Fitting a Minibinder to Holo-[acyl-carrier-protein] Synthase

How do you grip a surface that is both oily and charged? Our site, on holo-[acyl-carrier-protein] synthase from Photobacterium profundum, mixes phenylalanines, valines and isoleucines with basic and acidic side chains. Covering the hydrocarbon is favorable, but any polar group that loses its water along the way needs a new partner.

Here is the target: MAIIGLGTDIADIERVDKVFARSGDAFAERILAPSELVIYHSLKLKARYLAKRFAVKEAASKALGTGIACGVSFQDFIVSNDERGKPLLSLSGKAAELAESMGVKHVHLTLADEKRYAVATVILES

And here is our starting minibinder, 89 residues long: SFEKTAANARDLFGLVVDSSPNAGKKQLYNIMFTVIAMYFEDEMTPEARAELRRLVDEQRAKSGPSIKELLASFDIVAPEFIKTLRRLQ

Predicted structure:
């Protein structure tokens, strides 16, 4: 077993809120996968939810080594929760293809937030 | 409208660039291509995709990696790409 990739991101919730204030649902639709969009529509604190997802997906794309480029998009990354509420990350599309070609077997995610910032770290493991 | 789509793409591009402090110039311009292509996915024929790549590569050759330079390049690429999309219709 080896660490194949590591990525971290810090998202400024105020800055994400400003983008959300201008773009509304159009911004969310570019960041969120369909399952995440369902949850998004039921939430009151939408900008905070979007900032957390943005941070996770940026961190994941950095762990792959691509960033949001080379065919890798935000919707390739899908965040869910287990029965205890722990966030889980799964890959699809181009991101999944790259991860498989790199020998990734396990994806680890941790997410933290405070008043102003959301911080995410992703480890890709063989 | 195409102009509103480009404005939304610009906002996301700015966020992504700010999250990419260690990215090199080539990667930053690839991000520009990718963000525009995502927002205009319904218009991405092979011809449109090739023209977007050309426009982005042209700006990468002329311009640097700072956020100010990247946004200025975006503001050149997006309107030119919109002109191309209108010609292809």
């Amino acid at each position: 077993m080896a660490i194949i990739g590591l990525g971290t991101d810090i998202a400024d919730i105020e800055r994400v809120d400003k983008v959300f204030a201008r773009s509304g649902d159009a911004f969310a639709e570019r960041i969120l996968a369909p399952s995440e969009l369902v949850i998004y529509h039921s939430l009151k604190l939408k900008a905070r939810y979007l900032a957390k997802r943005f941070a996770v997906k940026e961190a994941a794309s950095k762990a792959l080594g691509t960033g949001i480029a080379c065919g890798v998009s935000f919707q390739d990354f899908i965040v869910s929760n287990d029965e205890r509420g722990k966030p889980l990350l799964s890959l699809s599309g181009k991101a999944a293809e790259l991860a498989e070609s790199m020998g990734v077997k396990h994806v680890h995610l941790t997410l933290a937030d405070e008043k102003r910032y959301a911080v995410a770290t992703v480890i890709l493991e063989s | 409208s195409f102009e509103k789509t480009a404005a939304n793409a610009r906002d996301l591009f700015g966020l992504v660039v700010d999250s990419s402090p260690n990215a090199g110039k080539k990667q930053l311009y690839n991000i520009m291509f990718t963000v525009i292509a995502m927002y205009f996915e319904d218009e991405m024929t092979p011809e449109a995709r090739a023209e977007l790549r050309r426009l982005v590569d042209e700006q990468r050759a002329k311009s640097g990696p700072s956020i100010k330079e990247l946004l200025a390049s975006f503001d050149i690429v997006a309107p030119e790409f919109i002109k191309t999309l209108r010609r292809l219709q």

Every structure and binding effect here is computed, not measured.

The binder meets the site with two helices. The first runs past the target's Arg15, Arg22 and Phe54, while the second lies against its Arg30 and the loop around Ile68. Each mutant is made from, and compared with, the best design so far, which I'll call the incumbent.

We begin on the binder's first helix, changing aspartate 11 to isoleucine and aspartate 18 to tryptophan. Predicted affinity turns out far lower. In the incumbent, Asp11 forms a salt bridge with the target's Arg22, and Asp18 does the same with its Arg15. Neither replacement carries a charge, which may explain the loss, but the mutant has no reliable bound structure to inspect.

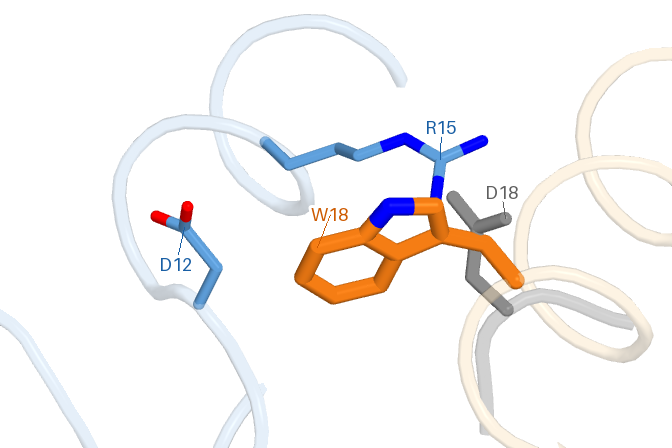
Aspartate 18 to tryptophan, overlaid on the earlier pose, with the old side chain gray, the new one orange, and target residues Asp12 and Arg15 blue. In every panel, a dashed line is a polar contact in that particular model; only those that persist from model to model count as bonds in the text.

On the second helix, should we change isoleucine 31 to methionine and methionine 38 to valine, the target is expected to be held more weakly. Ile31 only grazes the target's Ile68 and Ala69, whereas Met38 rests against its Ser73 and Phe74. A short, branched valine may not reach that far, though with an uncertain pose and two changes, I can't assign the blame.

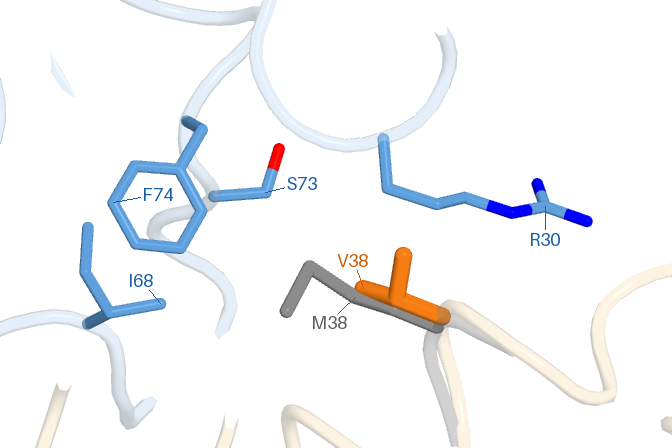
Methionine 38 to valine, with the target's Arg30, Ile68, Ser73 and Phe74.

Now take aspartate 11 to isoleucine alone. Modelled binding is far worse than the incumbent's, and no convincing pose emerges. So this change is damaging even with Asp18 intact. Isoleucine could in principle replace the aspartate's contact with the target's Val19, but it offers Arg22 no counter-charge, and I infer that the salt bridge matters.

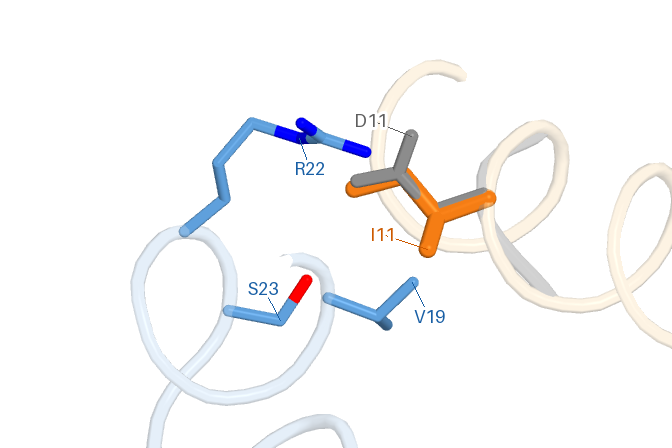
Aspartate 11 to isoleucine, overlaid on the earlier pose beside the target's Val19, Arg22 and Ser23.

What about aspartate 11 to alanine, together with isoleucine 31 to leucine? I'd call that a heavy loser for predicted binding. The mutant again can't be placed with confidence. Leucine may contribute, but small alanine and bulky isoleucine at position 11 share one defect: neither has a carboxylate for the target's Arg22.

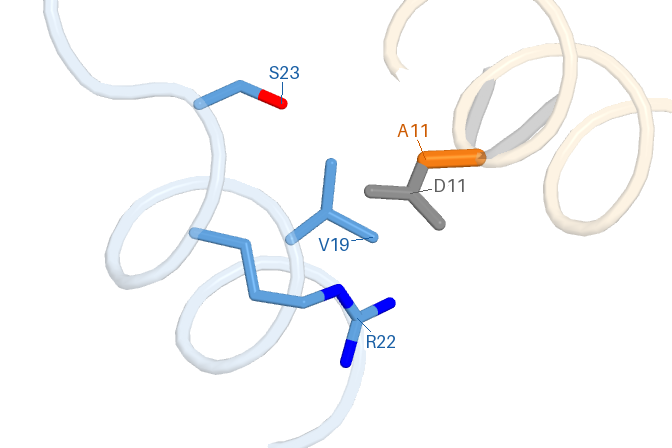
Aspartate 11 to alanine, overlaid on the earlier pose near the target's Val19, Arg22 and Ser23.

Following glycine 24 to alanine and threonine 34 to serine, computed affinity comes out far lower. Gly24 sits in a binder loop without lasting target contact, while Thr34, on the second helix, nestles against the target's Ile68 and Ala69. Serine gives up a methyl group there, and alanine could restrict the loop's backbone. Either might hurt, and there is no dependable pose to help us choose.

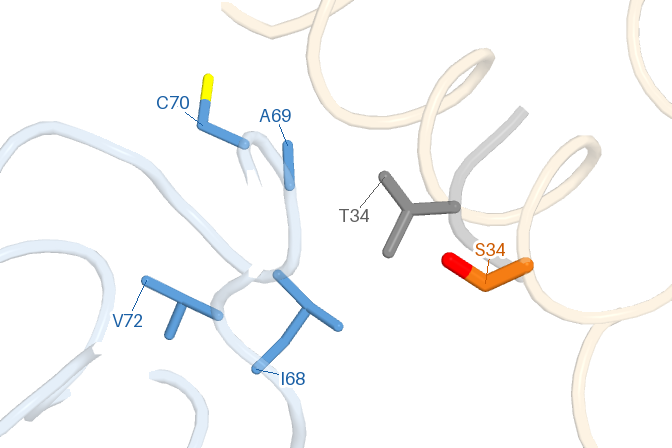
Threonine 34 to serine, overlaid on the earlier pose with the target's Ile68, Ala69, Cys70 and Val72.

If we adopt serine 19 to threonine, the prediction is a weaker hold. Ser19, at the end of the first helix, hydrogen-bonds to the target's Asp9, fits against Phe54 and Glu58, and bonds through its backbone to Lys62. Threonine keeps only the backbone bond. It still has a hydroxyl, so I suspect the added methyl stops that group from settling into place.

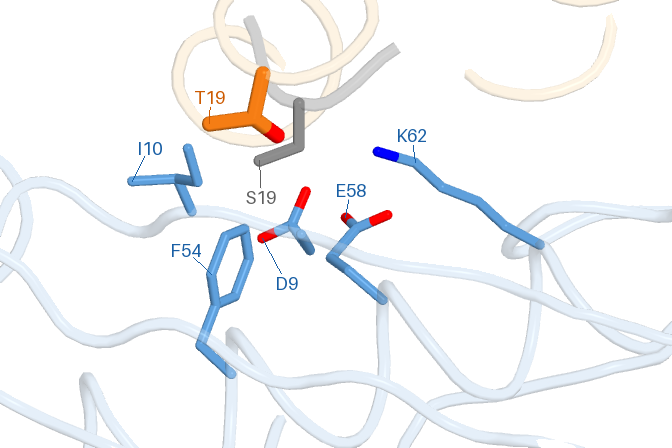
Serine 19 to threonine, among the target's Asp9, Phe54, Glu58 and Lys62.

After serine 20 to asparagine, predicted binding is better than the incumbent's. The serine, in the loop just past the first helix, only brushes the target's Glu58. Asparagine forms a hydrogen bond with it, plausibly because the longer side chain brings an amide donor within reach. We carry this mutant forward as the incumbent.

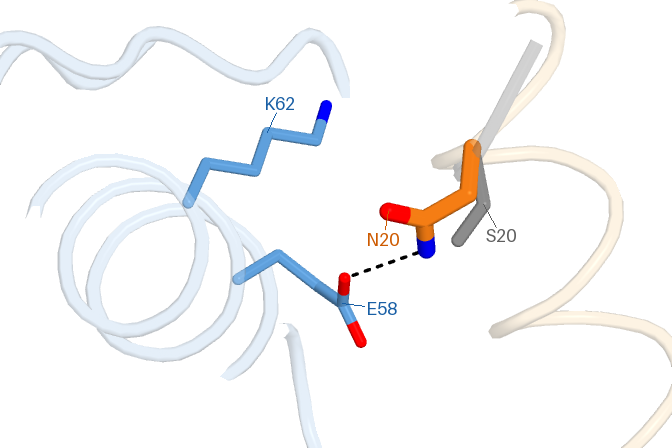
Serine 20 to asparagine, beside the target's Glu58 and Lys62.

Next comes leucine 12 to aspartate, which I'd call a major loser for modelled binding. Leu12 projects from the first helix onto the target's Phe27, Ile31 and Phe74. The mutant yields no trustworthy pose, but the likely problem is familiar: burying a carboxylate among hydrocarbons strips away its water and gives little back.

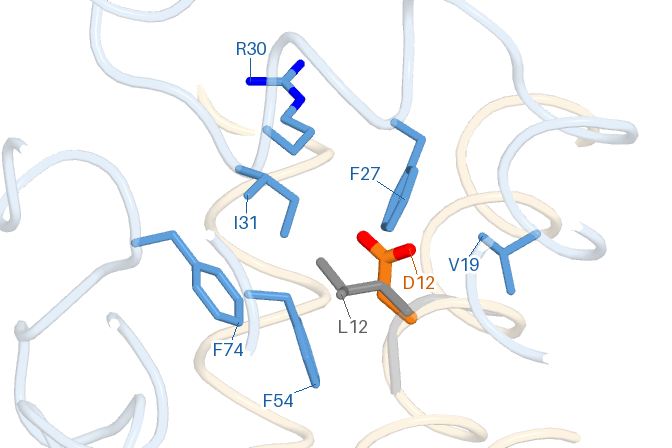
Leucine 12 to aspartate, overlaid on the earlier pose among the target's Phe27, Ile31, Phe54 and Phe74.

With methionine 38 to tyrosine, predicted affinity turns out much lower. Met38 lies against the target's Arg30 and Phe74. Tyrosine stays with Arg30, touches Ser73, and adds hydrogen bonds to Gln75 and the Arg30 backbone, but it loses Phe74. The binder's Lys4 and Tyr39 gain hydrogen bonds too. My reading is that these polar additions can't make up for methionine's flexible fit against an aromatic ring.

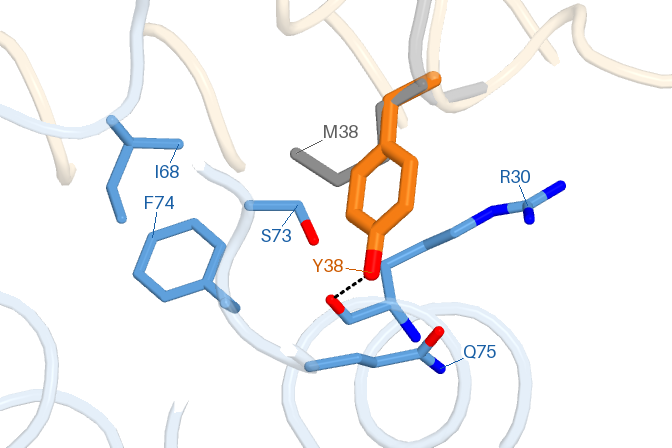
Methionine 38 to tyrosine, with the target's Arg30, Ser73, Phe74 and Gln75.

Should we combine leucine 12 to valine with tyrosine 39 to alanine, the modelled grip loosens. Valine still meets the target's Phe27 and Phe74 but falls short of Ile31. On the second helix, alanine hardly reaches the target's Arg30, where the tyrosine used to lean. The binder's Glu41 also loses its salt bridge to that arginine, while Met38 picks up the target's Ile68. Either shortened side chain could be responsible.

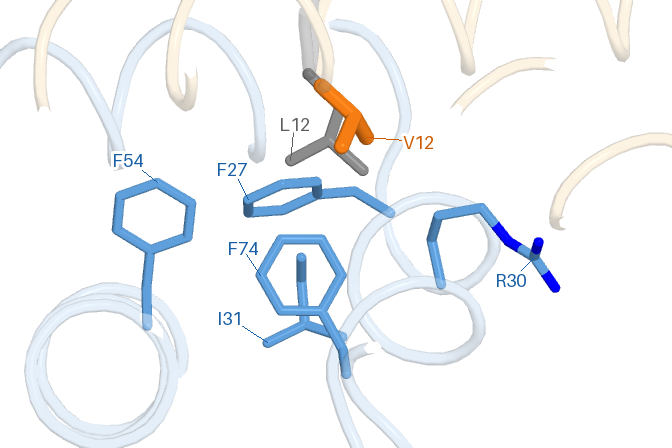
Leucine 12 to valine, facing the target's Phe27, Ile31, Phe54 and Phe74.

After serine 19 to arginine, computed binding is far worse than the incumbent's. You might expect the target's Asp9 and Glu58 to welcome a positive charge. But its Lys62 is also close, and arginine is probably too large for the space serine occupies. That remains an inference, since the bound arrangement is uncertain.

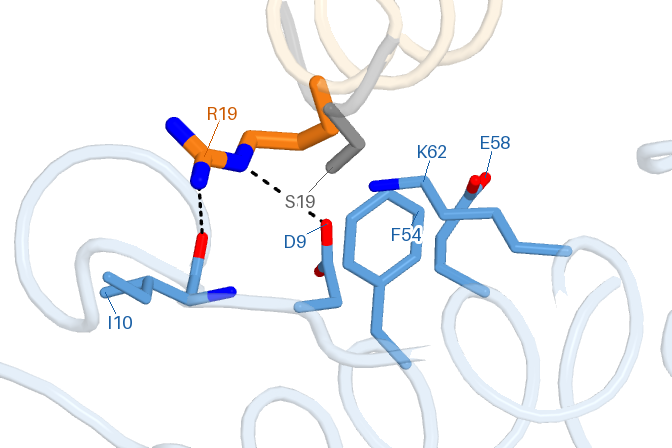
Serine 19 to arginine, with the target's Asp9, Phe54, Glu58 and Lys62.

Consider valine 17 to leucine with asparagine 30 to aspartate. I'd call this pair a winner for predicted binding. Neither residue at 17 holds a target contact, and both residues at 30 merely skim the target's Ala69. The binder's Ser19 even loses touch with the target's Phe54, so the contacts don't explain the gain. Leucine generally suits a helix better than valine, but neither change is tested alone. Both pass into the incumbent.

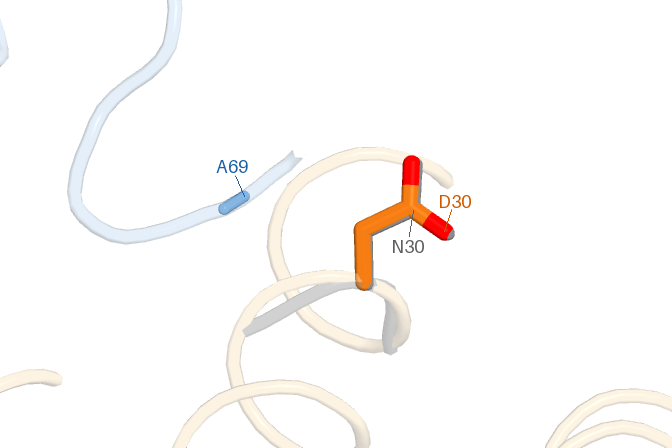
Asparagine 30 to aspartate, next to the target's Ala69.

Following glutamate 41 to lysine, predicted affinity is essentially unchanged. Glu41, on the second helix, pairs with the target's Arg30, whereas lysine finds no lasting partner. This salt bridge seems dispensable, perhaps because water solvates the separate charges about as well. The incumbent keeps its glutamate.

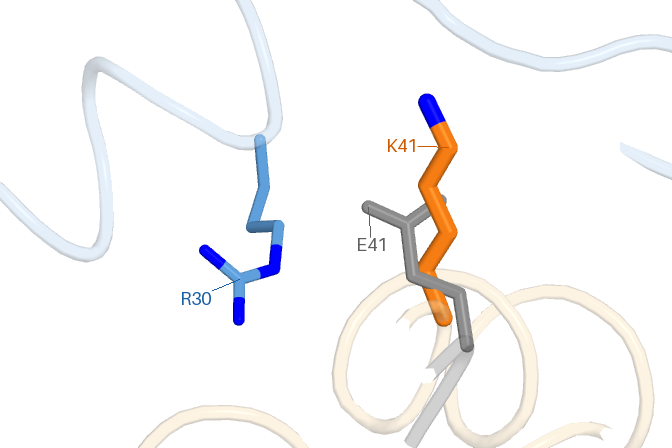
Glutamate 41 to lysine, near the target's Arg30.

If we change serine 19 to glycine, the target is predicted to be held far more weakly. The backbone bond to the target's Lys62 survives, but the hydrogen bond to Asp9 and the contact with Glu58 disappear. Taken with threonine and arginine, this suggests the position needs both a small side chain and a well-placed hydroxyl. Glycine may also loosen the helix.

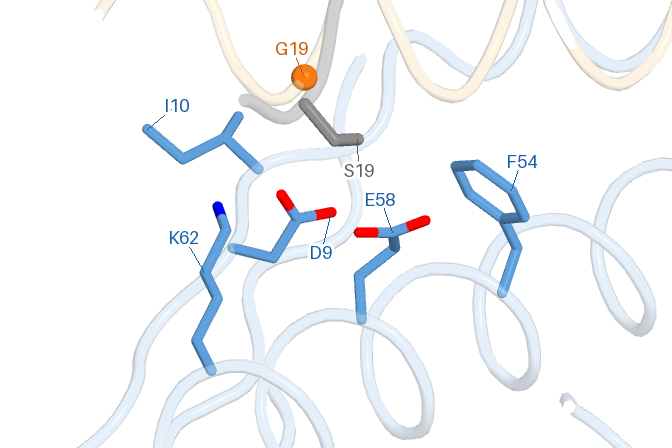
Serine 19 to glycine, beside the target's Asp9, Phe54, Glu58 and Lys62.

With valine 16 to leucine, modelled binding is worse than the incumbent's. Val16, on the first helix, sits against the target's Phe54 and Phe74. Leucine keeps both and extends to Glu58, while the binder's Ser19 regains Phe54. No lost contact accounts for this result, though the larger side chain may crowd the charged glutamate.

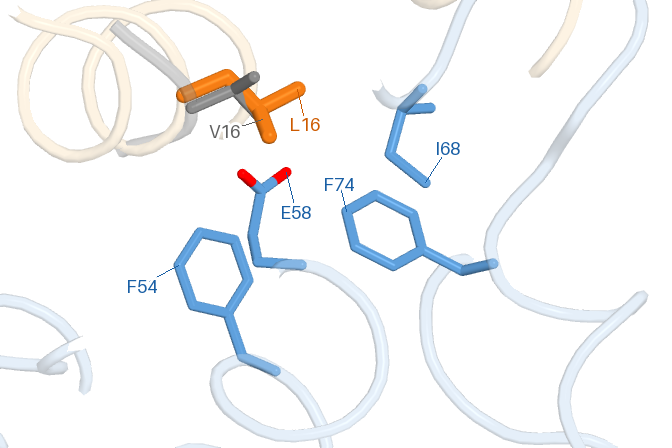
Valine 16 to leucine, among the target's Phe54, Glu58, Ile68 and Phe74.

I'd call glycine 14 to glutamate neutral for predicted binding. This first-helix glycine makes only glancing contact with the target's Arg15, and glutamate forms no persistent interaction at all. Placing an acid near an arginine doesn't guarantee a salt bridge. The incumbent stands.

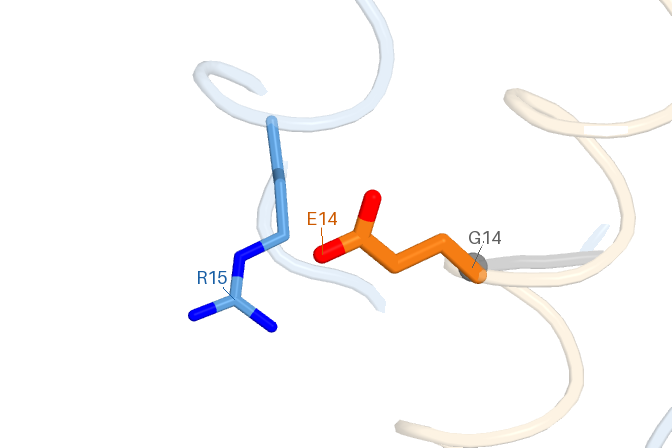
Glycine 14 to glutamate, near the target's Arg15.

Following isoleucine 31 to glutamine, computed affinity turns out higher. Isoleucine lightly touches the target's Ile68 and Ala69, and glutamine extends that light touch to Thr66 and Gly67. Nearby, the binder's Gln27 trades its hydrogen bond to the Thr66 backbone for packing against that residue. An amide may suit this loop's polar backbone better than a hydrocarbon does, although such faint contacts don't settle the reason. This mutant becomes the incumbent.

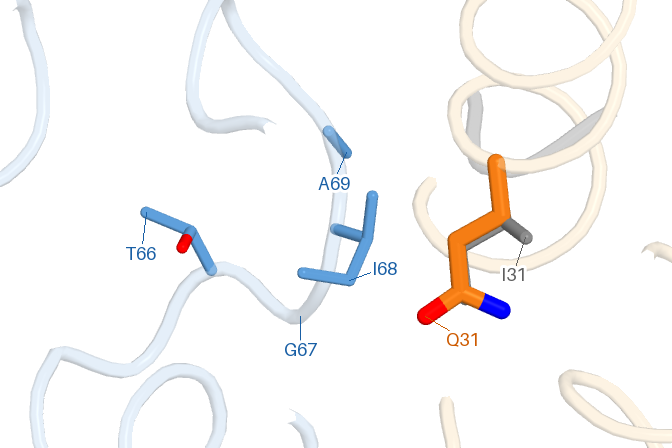
Isoleucine 31 to glutamine, along the target's Thr66, Gly67, Ile68 and Ala69.

Should we adopt proline 79 to alanine, the target is expected to be held about equally tightly. The position lies on the binder's fourth helix, where neither residue engages the target. The binder's Met38 slips away from the target's Ser73 at no apparent cost, and we keep the proline.

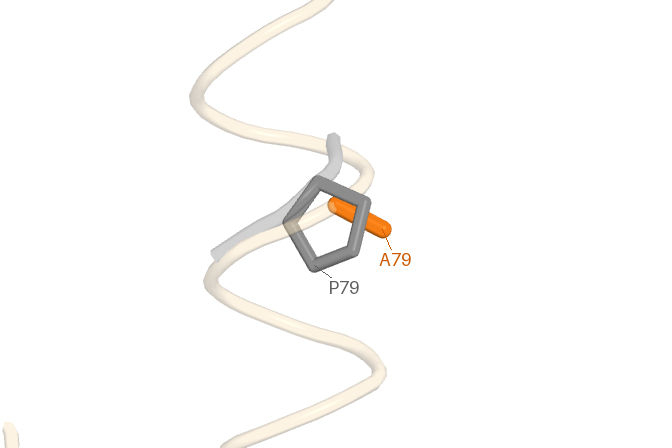
Proline 79 to alanine, with no target residue close enough to draw.

The best design overall therefore carries valine 17 to leucine, serine 20 to asparagine, asparagine 30 to aspartate and isoleucine 31 to glutamine. Its predicted binding is far better than the starting design's, and its interface is modelled with confidence.

Here is its sequence: SFEKTAANARDLFGLVLDSNPNAGKKQLYDQMFTVIAMYFEDEMTPEARAELRRLVDEQRAKSGPSIKELLASFDIVAPEFIKTLRRLQ

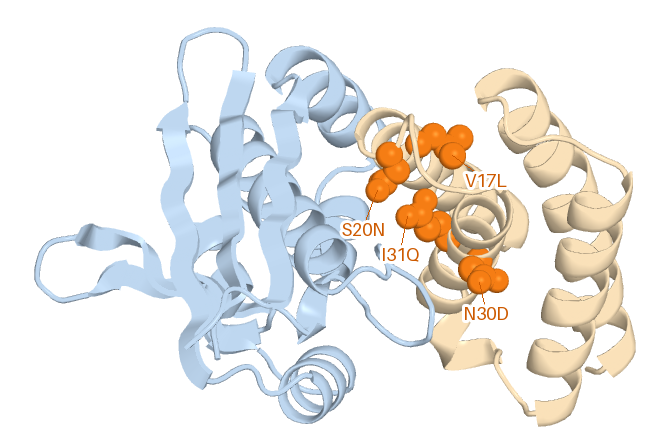
The final complex, with the target pale blue, the binder pale orange, and the side chains that differ from the start as orange spheres.

So what does this target want from a binder? The predictions favor a closely fitted hydrophobic center. The binder's Leu12, Val16 and Met38, joined by the untested Leu15, cover the patch formed by the target's Phe27, Ile31, Phe54 and Phe74. Thr34 and Tyr39 also look worth keeping, although each is changed only alongside another residue.

Around that center, the predictions favor specific polar partners: an acid at binder position 11 for the target's Arg22, serine at 19 for its Asp9, asparagine at 20 for its Glu58, and glutamine at 31 beside its Thr66 loop. The binder's Asp18 plausibly helps through the target's Arg15, and Leu17 and Asp30 are supported as a pair. Positions 14, 41 and 79 tolerate the changes tried.

They argue against removing the charge at 11, introducing an acid at 12, enlarging 16, putting tyrosine at 38, or replacing the serine at 19. On this surface, extra contacts don't necessarily improve predicted binding, so preserve the fit at the center and look for polar partners around its edge.